The target is the GOLD domain of mouse transmembrane emp24 domain-containing protein 5: KECFYQPMPLKASLEIEYQVLDGGELDIDFHLTSPEGRTLVFEQRKSDGVHTIETEDGDYMFCFDNTFSTISEKVIFFELIL

The starting binder is an antibody Fv with a heavy chain (HC) and a light chain (LC): VH: QVQLQESGPGLVKPSETLSLTCTVSGFSVSGSMLHWVRQAPGKGLEWLGVIVPGIYERYNTPFTSRLTISVDTSKNQFSLKLSSVTAADTAVYYCARTQLFAFQHWGQGTLVTVSS VL: EIVLTQSPDFQSVTPKEKVTITCRASQSIDSSLHWYQQKPDQSPKLLIKHASELHSGIPSRFSGSGSGTDFTLTINSLEAEDAATYYCQQRKRPIYTFGQGTKLEIK

Predicted starting complex, target first:
Amino acid sequence: KECFYQPMPLKASLEIEYQVLDGGELDIDFHLTSPEGRTLVFEQRKSDGVHTIETEDGDYMFCFDNTFSTISEKVIFFELIL
Amino acid sequence: QVQLQESGPGLVKPSETLSLTCTVSGFSVSGSMLHWVRQAPGKGLEWLGVIVPGIYERYNTPFTSRLTISVDTSKNQFSLKLSSVTAADTAVYYCARTQLFAFQHWGQGTLVTVSS
Amino acid sequence: EIVLTQSPDFQSVTPKEKVTITCRASQSIDSSLHWYQQKPDQSPKLLIKHASELHSGIPSRFSGSGSGTDFTLTINSLEAEDAATYYCQQRKRPIYTFGQGTKLEIK
């Protein structure tokens, strides 16, 4: 499980795109959490995703979780568009 | 604004190596999915390969022995080398960037002619 | 390798007609199919992503549908500027491939 933080100002735009490039069934669990700890996105066993959020002030957390898989390594490509 | 631009010789002799460079502005080659695609005159689009710098690369099956894609992150450029060319390699060559597996940004294309 | 086969190869069309172009994949690619427009001496331009999602800035007369192996691009009221060659493209695993193209000309 790998988690990342992106600080954001109030009333800005955060777009996240992700794609599984390699590893097992080409799937990953993804979640995005607001600065207050609220889950905004939760996706299980997906090959890709695109999400756009109008932000509040604070740190957004997003995680790619592979703990459901017996494959220890997956290659994930993601991009943040601010 | 996002731009990709191909550069390199327009004429290459048979059996030599075709070399092209794509110069990128408006985004960083680091952290990007970068491709070469070609189109022979009057023909359709043919995907050559992809690179994600430092992470991943994949070449279309007919080209695995002849094609190399490389990246120069300090110049914000990536390059194509195709060895042992023949007249069948005459084409317009495009560099491109994908987001979520779709080709959203393309260079203008550069014609390379393989001829004696 | 997944082969994409487009139909027709060529079609002569009249403005304001509804035009339908098909793309058939040799294996299921779910909804991982994208459509491009290419005018003479120009780079391809993304129209539709993920089978049915209209790309930003593309006119609403364009639409896409399908999943699995059979996909359709529709132009609901053709305009003269829509004369071009259209390509479908996929990357389900791990190779990107394009269909052979469909050329539309104005009568």
């Amino acid at each position: 499980k790998e988690c990342f933080y992106q600080p954001m100002p109030l009333k800005a735009s955060l777009e996240i795109e992700y794609q599984v490039l390699d590893g097992g069934e080409l799937d990953i669990d993804f979640h995005l959490t607001s600065p207050e700890g609220r889950t905004l996105v939760f996706e299980q066993r997906k090959s890709d995703g695109v999400h756009t959020i109008e932000t509040e002030d604070g740190d957004y957390m997003f995680c790619f979780d592979n703990t459901f898989s017996t494959i220890s390594e997956k290659v994930i490509f993601f991009e943040l568009i601010l | 604004q996002v731009q990709l631009q191909e550069s390199g010789p327009g004429l290459v002799k048979p059996s030599e190596t075709l070399s092209l460079t794509c110069t990128v502005s408006g985004f960083s080659v680091s952290g990007s999915m970068l491709h070469w695609v070609r189109q022979a005159p009057g023909k359709g689009l043919e995907w050559l390969g992809v690179i994600v710098p430092g992470i991943y690369e994949r070449y279309n099956t007919p080209f695995t022995s002849r094609l190399t894609i490389s990246v120069d992150t300090s110049k914000n450029q990536f390059s194509l080398k195709l060895s042992s060319v023949t007249a069948a390699d005459t084409a317009v060559y495009y560099c491109a960037r994908t987001q979520l597996f779709a080709f959203q940004h393309w260079g203008q294309g550069t014609l390379v002619t393989v001829s004696s | 390798e997944i082969v994409l086969t487009q139909s027709p190869d060529f079609q002569s069309v009249t403005p304001k007609e509804k035009v339908t172009i098909t793309c058939r994949a040799s294996q299921s690619i779910d909804s991982s199919l994208h459509w491009y427009q290419q005018k003479p001496d120009q780079s391809p331009k993304l129209l539709i992503k993920h089978a049915s999602e209209l790309h930003s800035g593309i006119p609403s007369r364009f639409s896409g549908s399908g999943s699995g192996t059979d996909f359709t691009l529709t132009i609901n009221s053709l305009e003269a500027e829509d004369a071009a060659t259209y390509y479908c493209q996929q990357r389900k695993r791990p190779i990107y491939t394009f269909g052979q193209g469909t050329k539309l000309e104005i009568k």

The site spans target strand residues E15, E17 to L21, D48 to V50, V75, F77, E79 and I81, plus loop residues G24 to L26 and S47. Binder residues always carry HC or LC, and numbering is sequential along each chain. All structures are computed, and each verdict on binding is a prediction from scoring a modeled interface, not a measurement. The best design so far is called the template.

## Trial 1: HC 101, LC 32 and LC 94

The starting antibody has no reliable placement on the target, so its contacts are unknown. What follows from HC F101->L in CDR-H3, LC S32->Y in CDR-L1 and LC P94->N in CDR-L3?

The swaps are predicted to boost binding greatly, and this design becomes the template. HC L101 lies against E17, Q19, D48 and V50. LC Y32 rests on D48 and hydrogen-bonds to the V50 backbone. LC N94 touches L21 and bonds to the backbone of V20 and L21, which a proline side chain cannot do. No single swap can be given the credit.

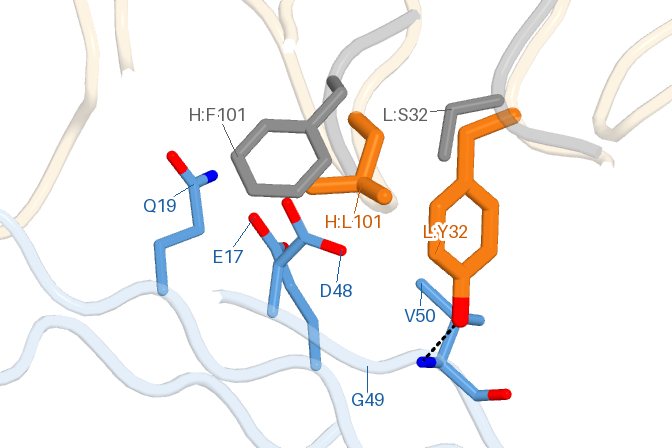
HC F101->L and LC S32->Y near target E17, Q19 and D48 to V50, with the old binder laid onto the new pose, old side chains gray, new ones orange and target residues blue. Dashes in these pictures mark polar contacts in a single prediction; the discussion ignores those that don't recur across predictions.

## Trial 2: Threonine at LC 91

LC R91 in CDR-L3 forms a salt bridge with D48, and both touches and hydrogen-bonds to Q19. How does LC R91->T fare?

It is far inferior by the score and is dropped. The antibody no longer docks convincingly, probably because short, neutral threonine cannot replace a long, positive side chain beside D48.

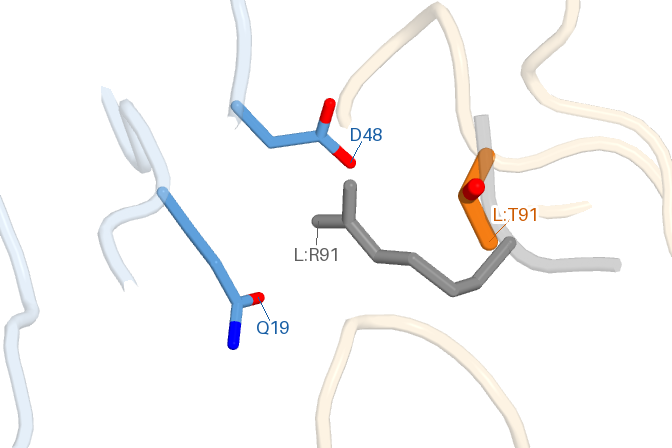
LC R91->T beside target Q19 and D48.

## Trial 3: Lysine at LC 91

What if the same arginine, paired with Q19 and D48, undergoes LC R91->K?

Binding is predicted to strengthen greatly, and the swap enters the template. Lysine keeps the hydrogen bond and salt bridge, while HC Q99 gains contact with I81 and LC Y32 with V50. Its smaller charged tip may let neighboring loops settle closer.

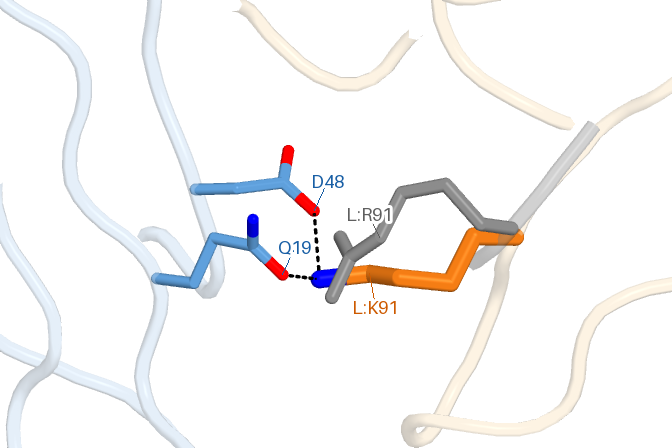
LC R91->K beside target Q19 and D48.

## Trial 4: HC 55, LC 93 and LC 94

HC I55 in CDR-H2 grazes V75, LC R93 rests on L26, and LC N94 bonds to the V20 and L21 backbone. What do HC I55->M, LC R93->F and LC N94->I do together?

They are predicted to diminish binding sharply, so the template stands. HC M55 spreads over L21, V75, I76 and F77, but both new LC residues only skim the target. The backbone bonds from LC 94 vanish, as does that from LC Y32 to V50. Isoleucine's inability to hydrogen-bond through its side chain is a plausible cause, though it is not isolated.

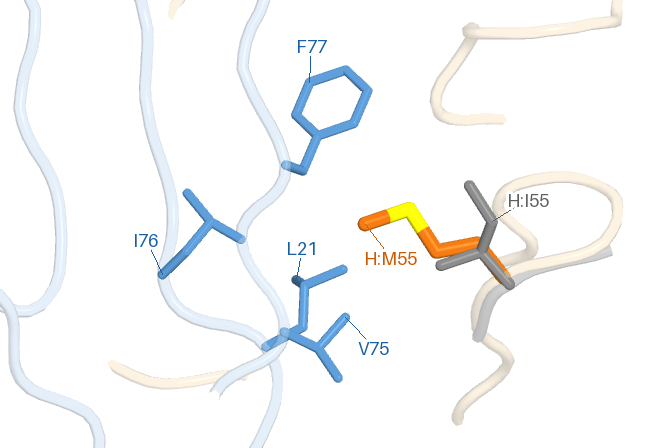
HC I55->M near target L21, V75, I76 and F77.

## Trial 5: Proline at LC 32

LC Y32 covers D48, G49 and V50 and bonds to the V50 backbone. What is the effect of LC Y32->P?

Predicted binding is about the same, and tyrosine stays. Proline only brushes D48, but LC S31 gains a hydrogen bond to that residue, and LC E53 no longer sits near the like-charged E15. Either these changes compensate, or the tyrosine contributes less than its contacts suggest.

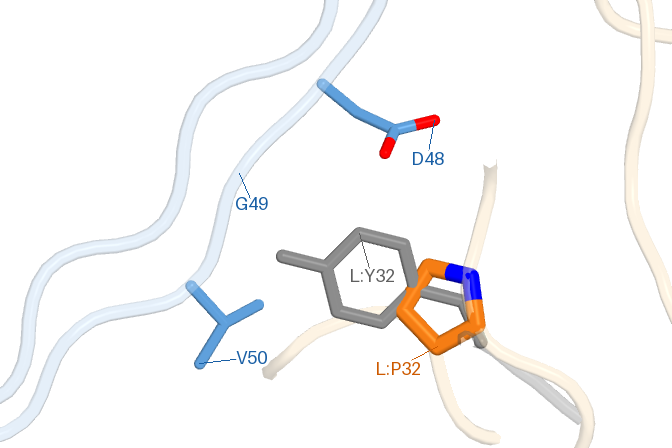
LC Y32->P beside target D48, G49 and V50.

## Trial 6: HC 33, HC 101 and LC 96

HC M33 in CDR-H1 contacts Q19 and F77, HC L101 lies against E17, Q19, D48 and V50, and LC Y96 in CDR-L3 grazes Q19. Where do HC M33->I, HC L101->Y and LC Y96->L lead?

By the score, the result is far inferior, and it is set aside. HC I33 keeps the same partners, while LC L96 has no lasting contact. HC Y101 bonds to the G49 and V50 backbone but leaves E17 and Q19. The antibody shifts, bringing HC Y56 onto D22 and V75 while breaking the HC R97 salt bridge and HC Q99 hydrogen bond to E79. Tyrosine may be too bulky at HC 101, although the other swaps could share the blame.

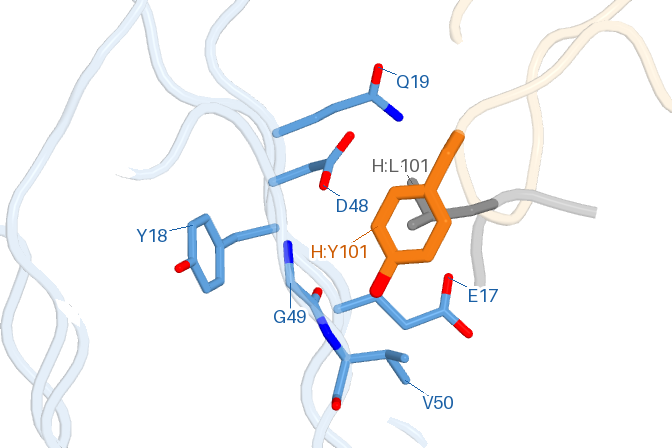
HC L101->Y among target E17 to Q19 and D48 to V50.

## Trial 7: Aspartate at LC 51

LC A51 in CDR-L2 has no lasting contact with the target. What comes of LC A51->D?

The swap is predicted to strengthen binding and joins the template. Aspartate makes no lasting contact either. LC S31 gains a hydrogen bond to D48, and LC Y32 eases away from D48 to V50. An indirect effect on CDR-L1 is possible, but the contacts do not clearly explain the gain.

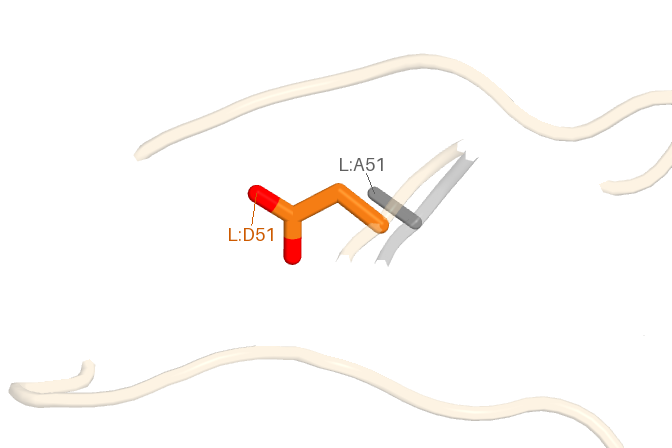
LC A51->D, with no target residue near enough to draw.

## Trial 8: HC 32, LC 50 and LC 94

HC S32 in CDR-H1 brushes F77, LC H50 in CDR-L2 rests on V50, and LC N94 bonds to the V20 and L21 backbone. How do HC S32->W, LC H50->Y and LC N94->M compare?

Binding is predicted to weaken greatly, and none is kept. HC W32 presses on E79, which loses its bonds to HC R97 and HC Q99. LC Y50 still meets V50, and LC M94 touches L21 without the backbone bonds. Either polar loss could be responsible, echoing trials 4 and 6.

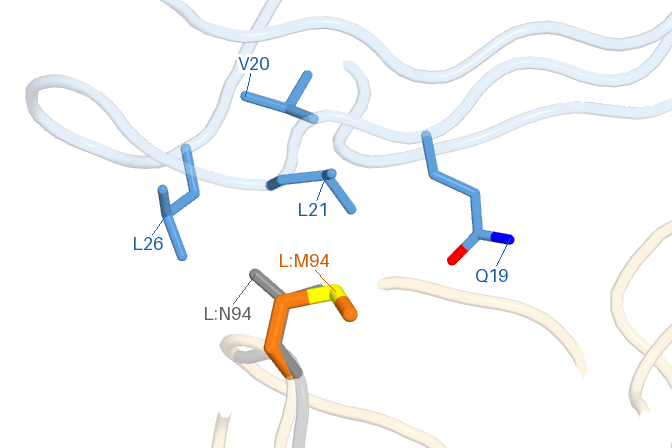
LC N94->M near target Q19, V20, L21 and L26.

## Trial 9: HC 56, LC 32 and LC 93

HC Y56 in CDR-H2 leans on L21 and bonds to its backbone, LC Y32 skims D48 to V50, and LC R93 rests on L26. What happens with HC Y56->F, LC Y32->K and LC R93->N?

This design is slightly inferior by the score, so the template holds. HC F56 keeps the L21 contact without the bond, LC K32 has no steady partner, and LC N93 still meets L26. LC Y96 gains a bond to Q19, while HC Q99 leaves I81. The missing hydroxyl at HC 56 may cost a little, but the swaps cannot be separated here.

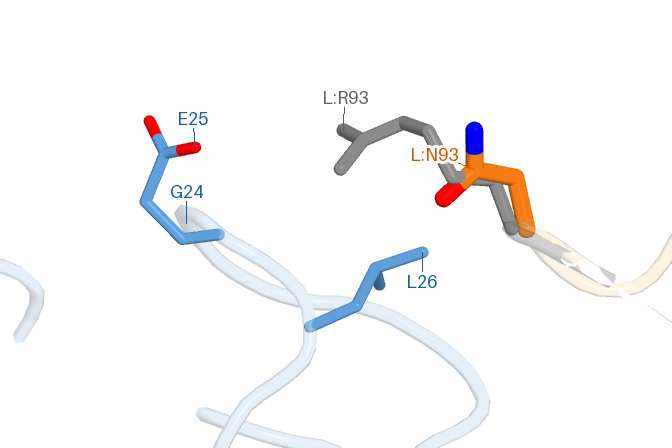
LC R93->N near target G24, E25 and L26.

## Trial 10: HC 58, LC 29 and LC 32

HC R58 in CDR-H2 and LC I29 in CDR-L1 lack steady target contacts, and LC Y32 skims D48 to V50. What do HC R58->K, LC I29->T and LC Y32->L bring?

The score hardly moves, and the swaps are left behind. HC K58 and LC T29 remain unengaged, and LC L32 grazes V50. LC D30 gains contact with K46 and hydrogen bonds to S47, with no evident net benefit.

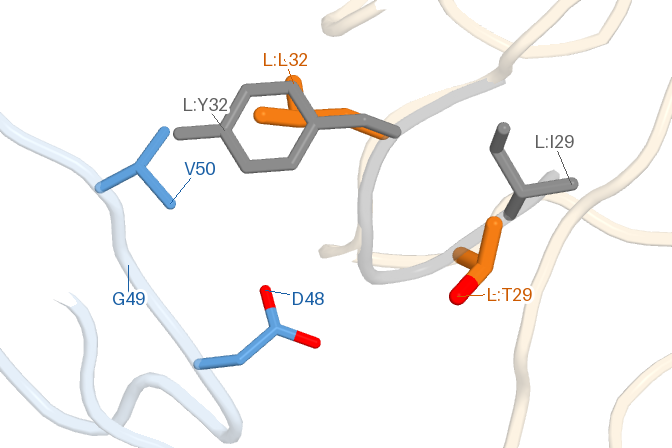
LC Y32->L and LC I29->T, with target D48, G49 and V50.

## Trial 11: Asparagine at LC 93

LC R93 lies against L26 in a target loop. What does LC R93->N do alone?

It leaves predicted binding essentially unchanged, and arginine stays. Asparagine only brushes L26, suggesting that this contact matters little and that the small loss in trial 9 involves the other swaps.

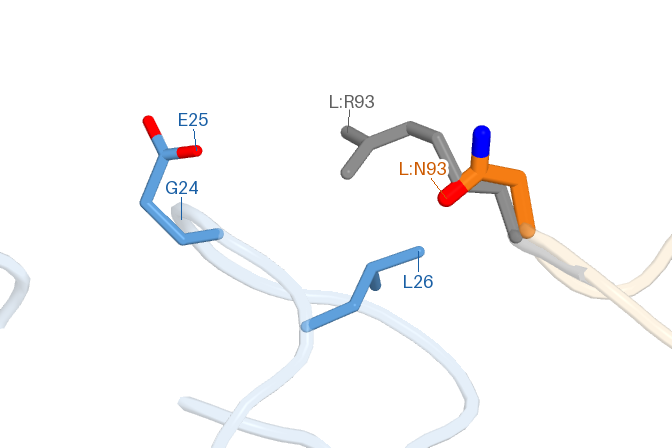
LC R93->N beside target G24, E25 and L26.

## Trial 12: Leucine at HC 31

HC G31 in CDR-H1 just reaches F77. How does HC G31->L turn out?

It scores level with the template and is not adopted. Leucine also only grazes F77, so its bulk apparently finds little to cover. HC Y56 loses its bond to the L21 backbone, which suggests that bond is dispensable.

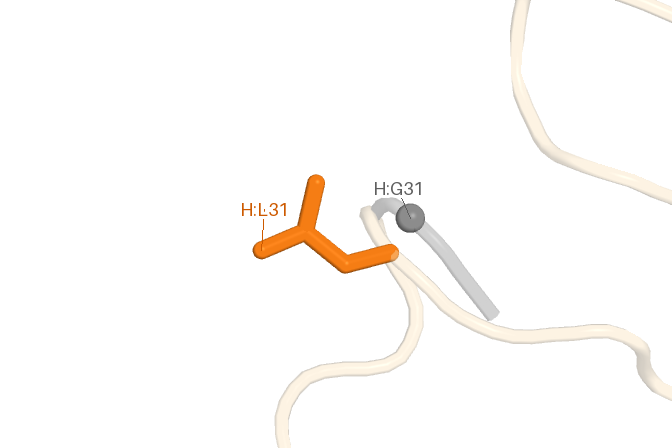
HC G31->L, with no target residue near enough to draw.

## Trial 13: Threonine at LC 93

With LC R93 still resting on L26, what results from LC R93->T?

Predicted binding holds steady, as does the template. Threonine also lies against L26, so the position seems to need neither arginine's length nor its charge.

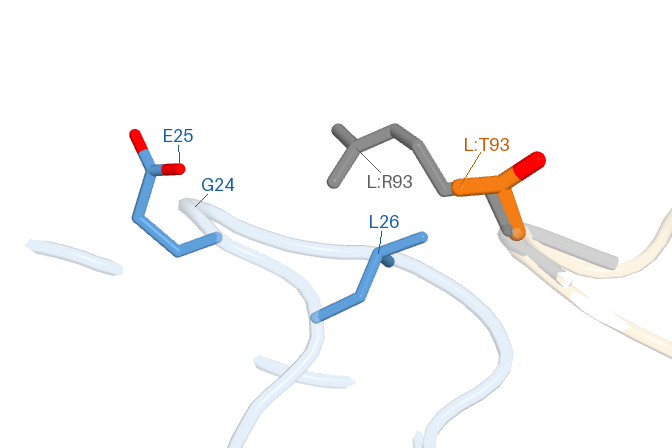
LC R93->T beside target G24, E25 and L26.

## Trial 14: Tryptophan at HC 55

HC I55 lightly touches L21 and V75. What follows from HC I55->W?

The two designs are comparable by the score, and isoleucine stays. Tryptophan settles on V75 and HC M33 reaches L21, but HC Q99 leaves I81 and HC L100 leaves V50. Losses in CDR-H3 may offset the added packing.

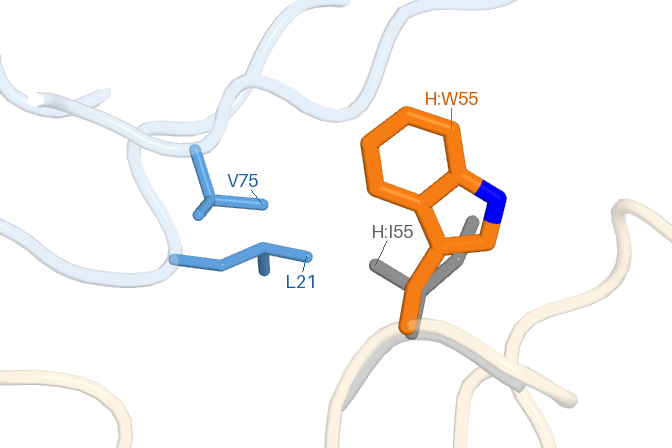
HC I55->W near target L21 and V75.

## Trial 15: Glutamate at LC 91

LC K91 hydrogen-bonds to Q19 and forms a salt bridge with D48. What is the effect of LC K91->E?

The swap is predicted to diminish binding and is rejected. Both interactions disappear, and glutamate puts a negative charge near D48, where repulsion is likely. New bonds from LC Y96 to Q19 and from LC R93 to the E25 backbone may soften the loss.

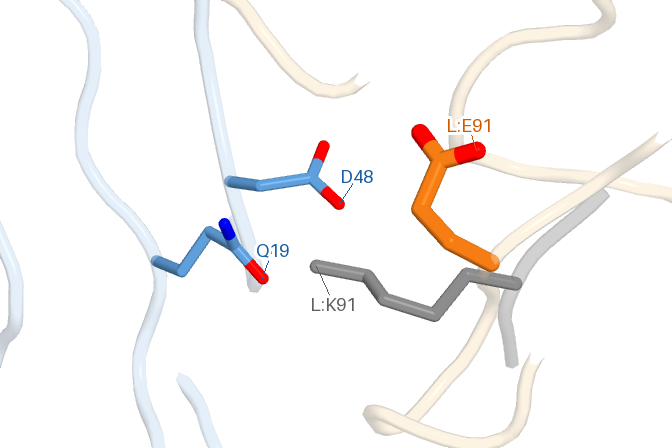
LC K91->E beside target Q19 and D48.

## What this target wants

The best design overall is the template from trial 7: VH: QVQLQESGPGLVKPSETLSLTCTVSGFSVSGSMLHWVRQAPGKGLEWLGVIVPGIYERYNTPFTSRLTISVDTSKNQFSLKLSSVTAADTAVYYCARTQLLAFQHWGQGTLVTVSS VL: EIVLTQSPDFQSVTPKEKVTITCRASQSIDSYLHWYQQKPDQSPKLLIKHDSELHSGIPSRFSGSGSGTDFTLTINSLEAEDAATYYCQQKKRNIYTFGQGTKLEIK

It carries HC F101->L, LC S32->Y, LC A51->D, LC R91->K and LC P94->N. It is far superior to the start by the score, and its interface is modeled with confidence.

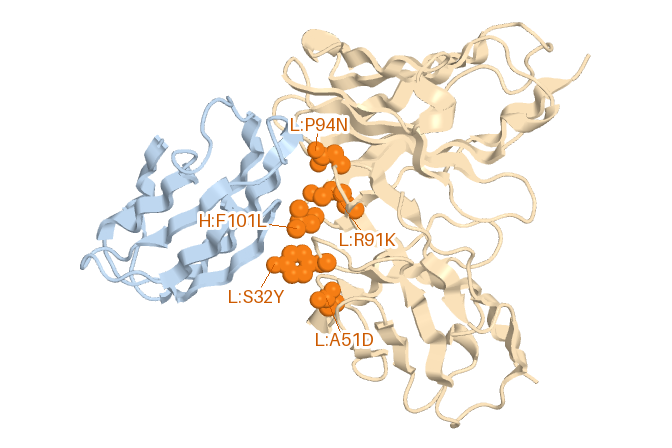
The whole final complex, with the target pale blue, the binder pale orange and side chains that differ from the start as orange spheres.

The predictions most clearly favor a positive side chain at LC 91, facing Q19 and D48, with lysine ahead of arginine. They also favor aspartate at LC 51, apparently indirectly.

Evidence from combined swaps points to a medium-sized hydrophobic residue, leucine, at HC 101, and to asparagine at LC 94 for bonding to the V20 and L21 backbone. It also supports keeping HC R97 and HC Q99 paired with E79. Around these, HC M33 and HC V52 cover F77, HC Y56 meets L21, HC L100 and LC H50 meet V50, and LC S31 bonds to D48, though none is tested alone.

LC 32, LC 93, HC 31 and HC 55 tolerate the single swaps tried without predicted gain. The predictions disfavor threonine or glutamate at LC 91, along with combinations that make LC 94 hydrophobic or put large rings at HC 101 or HC 32. In these models, extra packing does not repay the loss of the polar links to D48, E79 or the backbone of V20 and L21.